# Designing a minibinder for NfuA

The target is the bacterial Fe/S biogenesis protein NfuA.

Target sequence: MLTITEAAEKKIAELVTESEKPVKGLRIGARLDPAQQVDYKLAFIADDQIADDDQIANFAGFDVYMDPDSADLLAEARVDYVDGLMGSGFKIERPRKMPAHLSGPVAEAVHRVIETQVNPGVASHGGVVTLVDVKDNKVFIQMGGGCQGCGQADVTLRDGIVRMIQEAVPEIDEVVDATDHASGENPYYQ

Starting binder: SRERVRRYGEESKRRLERRYGRRVRTRVKEVVEKGKRYYVAEVYMEREKGWMLALELVLDEKGRLTVVLSLKNSFAIAVEEDRRFLKN

In silico complex, binder last:
């Protein structure tokens, strides 16, 4: 079920109330792009912009409208409104699933510590850690968002991540940063 | 019309560049979906590594402008200023 934090709910309600135009509600769209990432879109819509097959979620002061494909992708998503170093804005997250090729209790424990301890800790710096592989008592991760490309800051953060994983999963004897200088944040424009 | 949405895109570009001190690019395209035709101005903001789609300005067949906020990689920054573009 789609959830919206108190901060986001309040902000959306303020925007609806302050609108001089008739706003029926908020459309949230979600689509998988070719890189297997989810792109989200938000728009305030009028009554005649509602489709017959929209799914509706009710919140304090507004309703959310989702086309069926988006509703499936948003089923476990969380909408927040956050203040960041670059300004305030909306954030939508889905729980990350363990890579499909991984199985077994060690891989599951690693996934759990990354999602319940590592990622909450790095989120305050605008970062995210993605589990890539667990093999031969080694964990392979990619660091993204605010975690990319910093010299001394990367080392300190990486050491903290390694410690969290190894303390939670003692079987792991090495954590490998498999971060490529990826183009995952580059928008296309053609 | 295409020209209207282009003008909205250029206004958005100027405001975002002034507000954030970053380069902005716009691109106008026509979309045909479920038999309906409309125009979109895509507004990209420069990031450290490339360009990020920040918002889309959608002009429907009835001439109504809708601002769509784009949340690439489940994160977006500083979208409140965009609401002011909806006053017309």
């Amino acid at each position: 079920m789609l959830t919206i934090t108190e901060a986001a709910e309040k902000k959306i309600a303020e925007l609806v109330t302050e609108s001089e135009k008739p706003v029926k509600g908020l459309r949230i769209g979600a689509r998988l792009d070719p890189a297997q990432q989810v792109d989200y879109k938000l728009a305030f819509i009028a009554d005649d912009q509602i489709a017959d097959d929209d799914q509706i979620a009710n919140f304090a002061g507004f309703d959310v409208y989702m086309d069926p494909d988006s509703a499936d992708l948003l089923a476990e998503a969380r909408v927040d409104y956050v203040d960041g170093l670059m300004g305030s804005g909306f954030k939508i997250e889905r729980p990350r699933k363990m890579p499909a090729h991984l199985s077994g209790p060690v891989a599951e424990a690693v996934h759990r510590v990354i999602e319940t301890q590592v990622n909450p800790g790095v989120a305050s710096h605008g970062g995210v850690v993605t589990l890539v592989d667990v093999k031969d008592n080694k964990v392979f991760i990619q660091m993204g968002g605010g975690c990319q490309g910093c010299g001394q800051a990367d080392v300190t953060l990486r050491d903290g991540i390694v410690r969290m994983i190894q303390e939670a999963v003692p079987e792991i004897d090495e954590v490998v940063d498999a971060t490529d200088h990826a183009s995952g944040e580059n928008p296309y424009y053609q | 019309s295409r020209e209207r949405v282009r003008r909205y895109g250029e206004e958005s570009k100027r405001r975002l560049e002034r507000r954030y001190g970053r380069r902005v690019r716009t691109r106008v395209k026509e979309v045909v979906e479920k038999g309906k035709r409309y125009y979109v101005a895509e507004v990209y903001m420069e990031r450290e590594k490339g360009w990020m789609l920040a918002l889309e300005l959608v002009l429907d067949e009835k001439g109504r402008l809708t601002v769509v906020l784009s949340l690439k990689n489940s994160f977006a920054i500083a979208v409140e200023e965009d609401r002011r573009f909806l006053k017309n």

All structures and outcomes here are computed predictions, and none comes from an experiment.

## Helix 2, strand 4 and the loop between them

Problem: What do the binder mutations W51->F in strand 3 and R83->L in helix 2 do?

Solution: Predicted binding is about the same, so the start remains the working design. Position 83 trades its salt bridge with target E18 for nonpolar contact with target F90, a plausibly even exchange. Position 51 has little contact to lose.

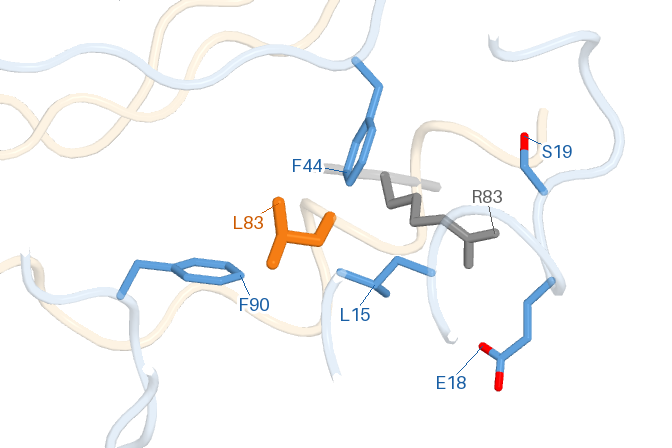
R83->L, with the old side chain gray, the new one orange, and target L15, E18 and F90 blue. Dashes in these pictures mark polar contacts in a single prediction; the text goes by what most predictions agree on, which may be fewer bonds.

Problem: How does a mutant with L69->K in strand 4 and E80->P in helix 2 fare?

Solution: It is predicted to impair binding severely and is dropped. No reliable bound arrangement emerges, so contacts cannot explain why. A charge where the backbone pairs with target L42, or a helix-breaking proline, could be responsible.

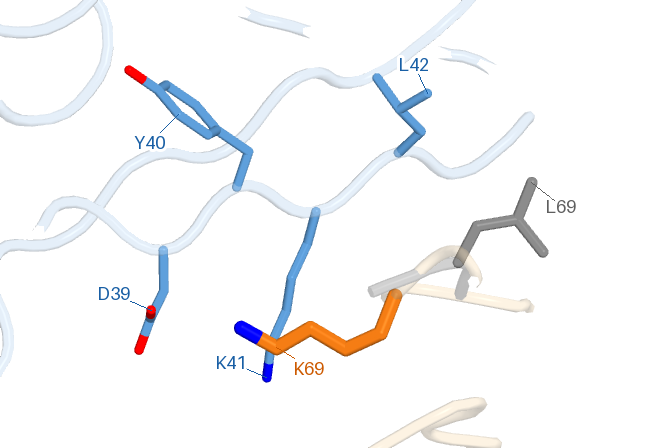
L69->K laid onto the earlier pose, beside target Y40, K41 and L42.

Problem: What follows from R47->M in strand 2 and S74->G in the loop after strand 4?

Solution: The pair is predicted to improve binding and enters the working design. Glycine gives up serine's packing against target Y40 and E93 but forms a backbone-to-backbone hydrogen bond with target I92, perhaps helped by its flexibility. Position 47 makes no lasting contact, though neither mutation is tested alone.

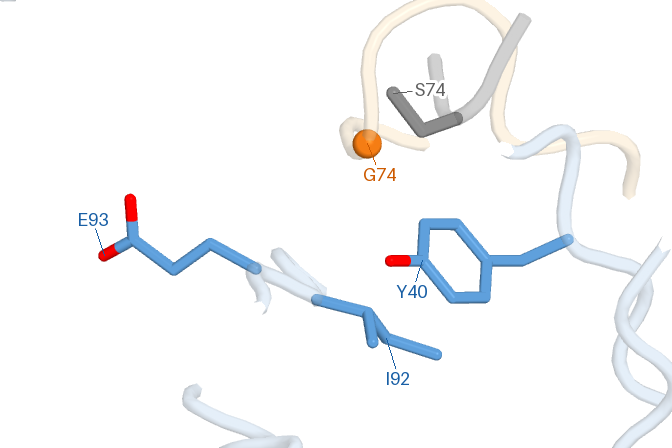
S74->G beside target Y40, I92 and E93.

Problem: What does L86->F do in helix 2?

Solution: It is predicted to impair binding, so leucine stays. Leucine rests against target S19 and F44 while its backbone bonds to target S19, E20 and K21. Phenylalanine only grazes that loop, suggesting that its ring fits poorly.

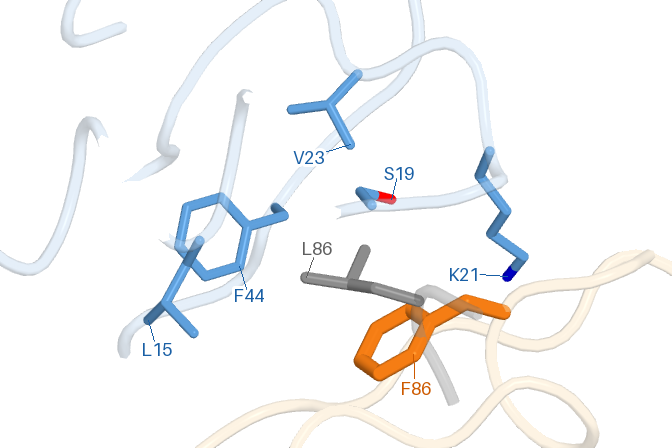
L86->F among target S19, K21 and F44.

## The sheet and the helix face

Problem: What if E56->A in strand 3 accompanies R83->L?

Solution: A large impairment of binding is predicted, and neither is kept. Salt bridges vanish between binder E56 and target K41, and between binder R83 and target E14 and E18, and the binder shifts. Since R83->L is tolerated in the first mutant, losing E56 may matter more.

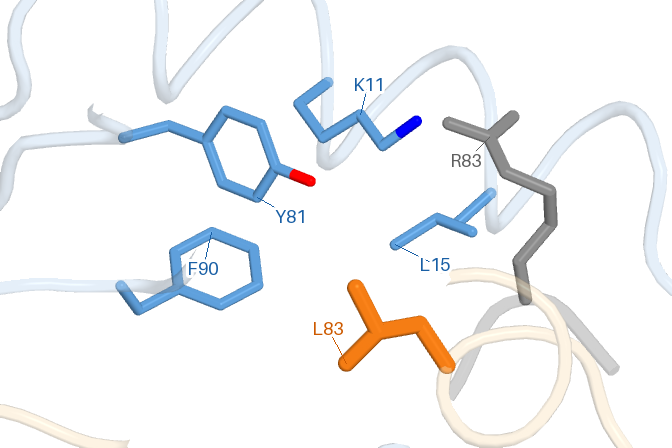
R83->L near target L15 and F90, with the old binder laid onto the new pose.

Problem: How about E56->D with L65->P in strand 4?

Solution: This mutant is predicted to impair binding greatly and is discarded. The shorter aspartate hardly reaches target K41, and binder R64 and T66 lose hold of target Q49. L65 has little contact itself, but proline may distort its strand.

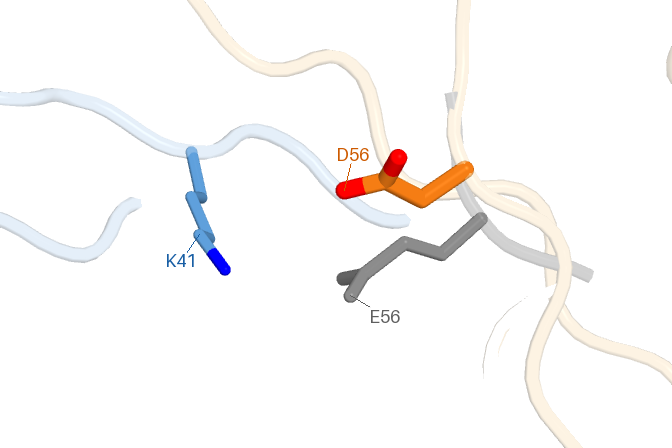
E56->D beside target K41.

Problem: What comes of V79->S and K87->N, both in helix 2?

Solution: Together they are predicted to impair binding sharply, and the working design stands. Valine lies against target Y81 and F90, whereas serine only skims target S88, and the binder moves. Position 87 makes marginal contact either way, so lost hydrophobic packing is the likelier cause.

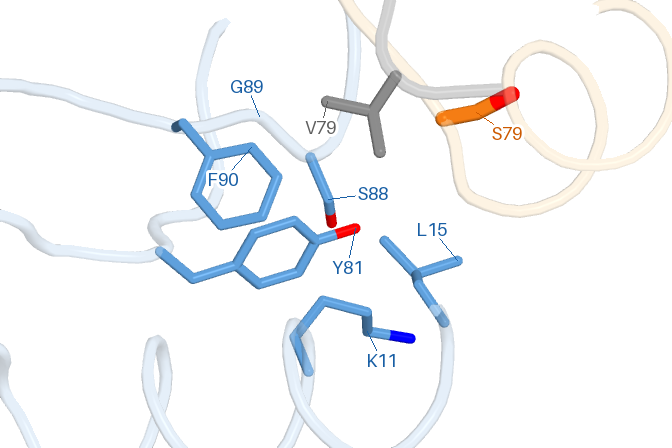
V79->S near target Y81, S88 and F90.

## Strand 4 and the loops

Problem: What happens with S70->V in strand 4 and A76->S in the following loop?

Solution: Binding is predicted to improve, and both are carried forward. Where serine 70 only brushes target Y40, valine, which suits strands, packs against target K41. Position 76 keeps its backbone bond to target F90. The new packing may explain the gain, but the effects are not separated.

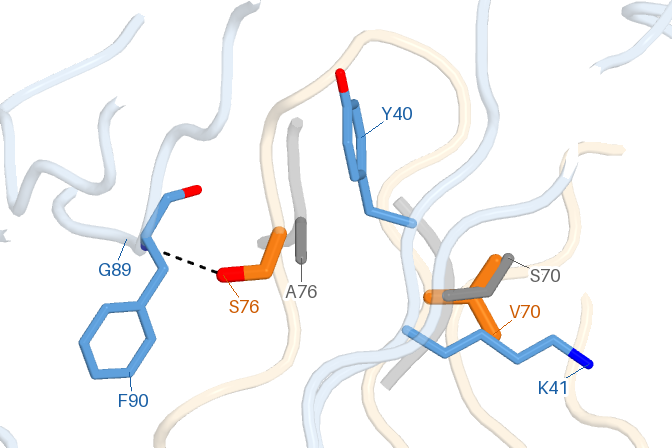
A76->S and S70->V with target Y40, K41 and F90.

Problem: Where do R64->M in strand 4 and the loop mutation K72->R lead?

Solution: They are predicted to impair binding and are left behind. Uncharged methionine loses the salt bridge to target D48 and most contact with target Q49. Binder R72 retains the bridge to target D39 without lysine's packing, and the pose changes. Either loss could contribute.

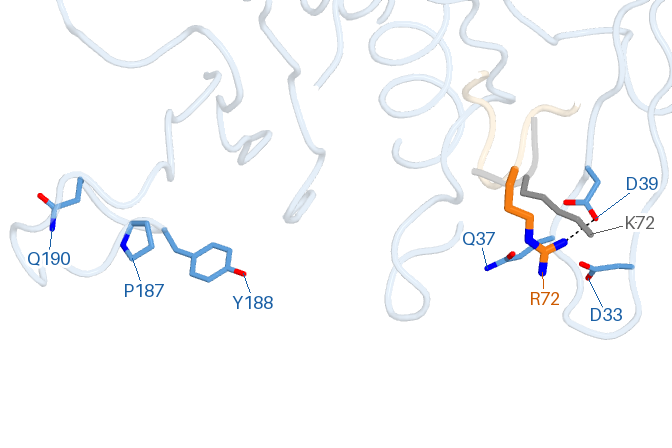
K72->R near target D33, Q37 and D39.

Problem: What is the effect of G74->M in the same loop?

Solution: Methionine is predicted to impair binding, so glycine remains. The new side chain reaches target K91 and E93, but the backbone bond with target I92 disappears. Backbone pairing seems worth more here than added packing.

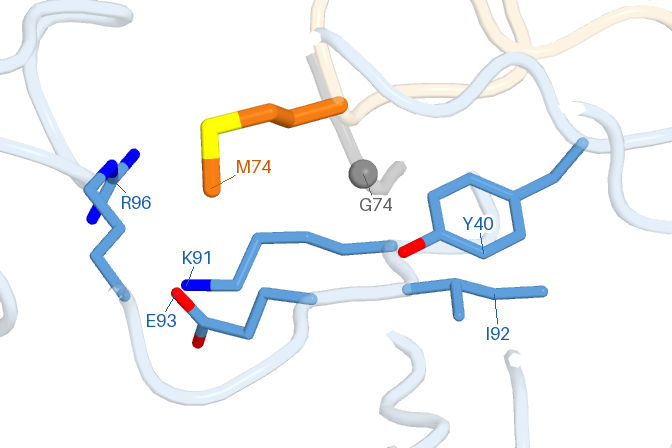
G74->M beside target K91, I92 and E93.

Problem: How do the loop mutations K49->F and F75->Q compare with the working design?

Solution: Predicted binding hardly changes, and neither is adopted. Glutamine loosens the packing of binder F75 against target V82 and G89 through K91. In a shifted pose, binder F49 finds new contact with target H125 and C150, which may compensate.

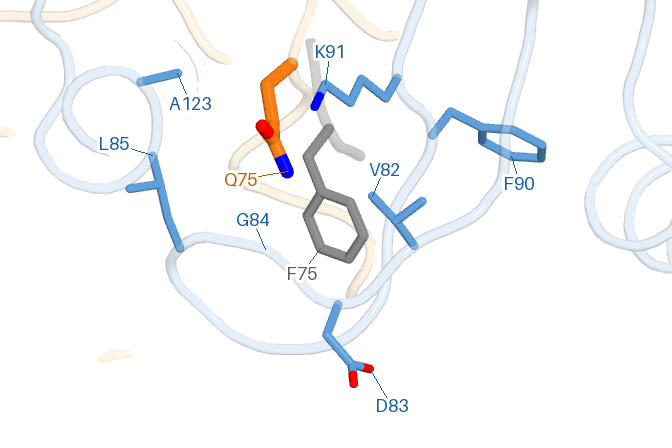
F75->Q near target V82, F90 and K91.

Problem: What about L71->K in strand 4 with S76->R in the loop?

Solution: The combination is predicted to impair binding heavily and is set aside. Leucine nestles among target Y40 through L42 and F90 through I92. Lysine keeps the backbone bond to target Y40 but little of that packing, probably because charge suits this largely nonpolar patch poorly. Binder R76 also loses backbone pairing with target F90, and the binder is displaced.

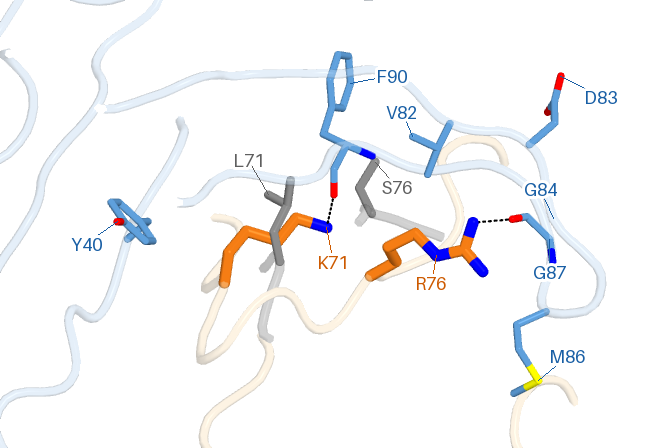
L71->K and S76->R with target Y40, V82, G87 and F90.

## The end of helix 2 and the flanking contacts

Problem: What does D82->L do in helix 2?

Solution: It is predicted to improve binding and joins the working design. Both side chains lie against target F44, but leucine is probably a better partner for that nonpolar ring than a charged carboxylate, which prefers water.

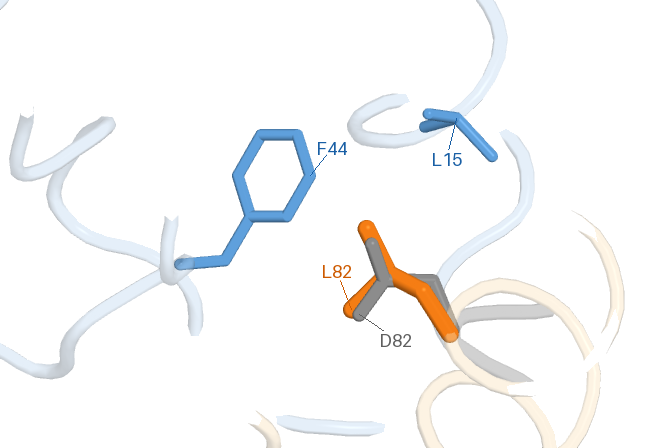
D82->L near target L15 and F44, with the old binder laid onto the new pose.

Problem: What results from the loop mutation K49->E with K87->N in helix 2?

Solution: Modelled binding stays level, and both lysines stay. Position 87 exchanges a salt bridge with target E18 for a hydrogen bond to the backbone of target E20, perhaps of similar value. Position 49 loses only a faint touch on target G184.

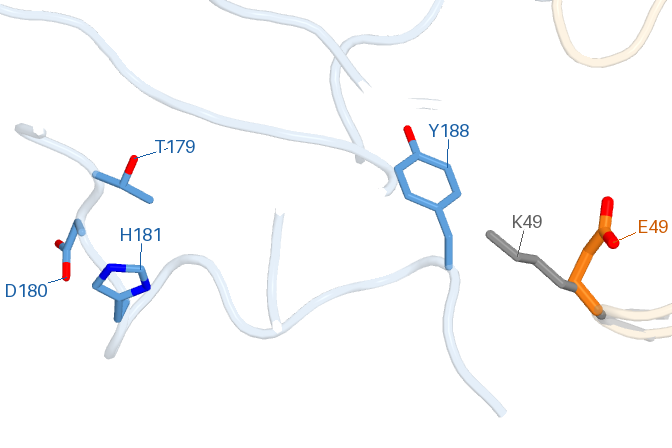
K49->E with target T179, D180, H181 and Y188.

Problem: How does L71->V in strand 4 perform?

Solution: No appreciable change in binding is predicted, and leucine is retained. Valine preserves the backbone bond to target Y40 and packing on target Y40, L42 and I92. Although it no longer reaches target F90, a smaller hydrophobic residue appears sufficient.

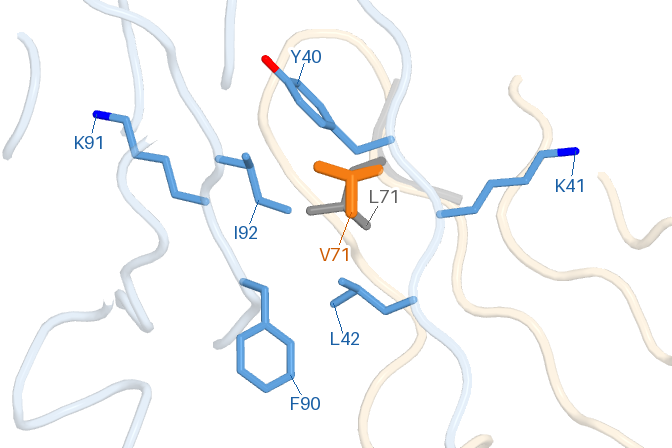
L71->V among target Y40, L42, F90 and I92.

Problem: And if L71->V comes with L86->P in helix 2?

Solution: Predicted binding is again similar, leaving the working design unchanged. Valine behaves as before. Proline gives up the packing and backbone bonds of binder L86 and merely grazes target E20. The contacts do not explain why this costs so little.

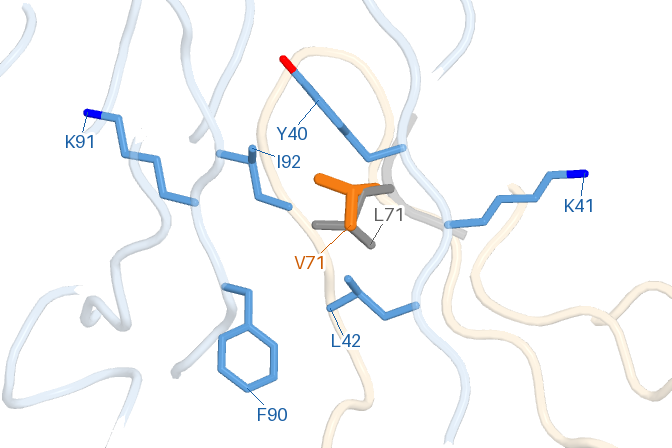
L71->V beside target Y40, K41, L42 and I92.

Problem: What do L82->D and L86->F do together in helix 2?

Solution: They are predicted to impair binding strongly and are not kept. Aspartate loses the packing on target F44. Phenylalanine contacts that ring but forfeits the backbone bonds to target S19 through K21, while binder V79 leaves target Y81 and F90. Each new residue also fares worse than leucine in a single mutant comparison, so both probably contribute.

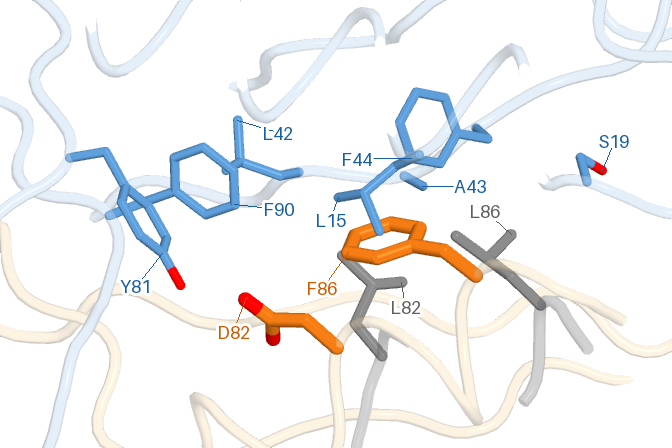
L86->F and L82->D near target L15, A43 and F44.

## The whole interface

The best design overall carries R47->M, S70->V, S74->G, A76->S and D82->L, which together are predicted to improve binding greatly over the start.

Final binder: SRERVRRYGEESKRRLERRYGRRVRTRVKEVVEKGKRYYVAEVYMEMEKGWMLALELVLDEKGRLTVVLVLKNGFSIAVEELRRFLKN

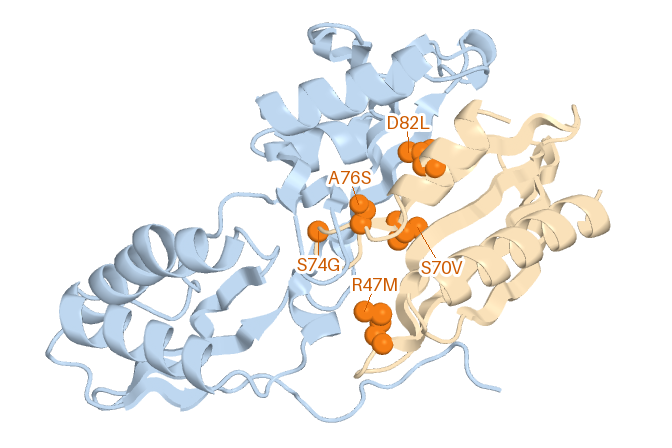
The final complex, with the target pale blue, the binder pale orange and side chains that differ from the start as orange spheres.

The predictions favor a binder that pairs backbones with NfuA, joining binder L69 and L71 to target L42 and Y40, and binder G74 and S76 to target I92 and F90. Around these bonds they favor nonpolar side chains: leucine or valine at binder position 71, leucine at 82 against target F44, and probably valine at 70 and 79. Among charges, they appear to favor glutamate at binder position 56 facing target K41 and arginine at 64 facing target D48. Binder positions 49 and 87 seem more forgiving.

The predictions disfavor methionine at binder position 74, aspartate at 82 and phenylalanine at 86. With less certainty, because these mutations come in pairs, they also disfavor lysine at 69 or 71, arginine at 76, serine at 79 and proline at 65 or 80, although proline is tolerated at 86, near the chain's end.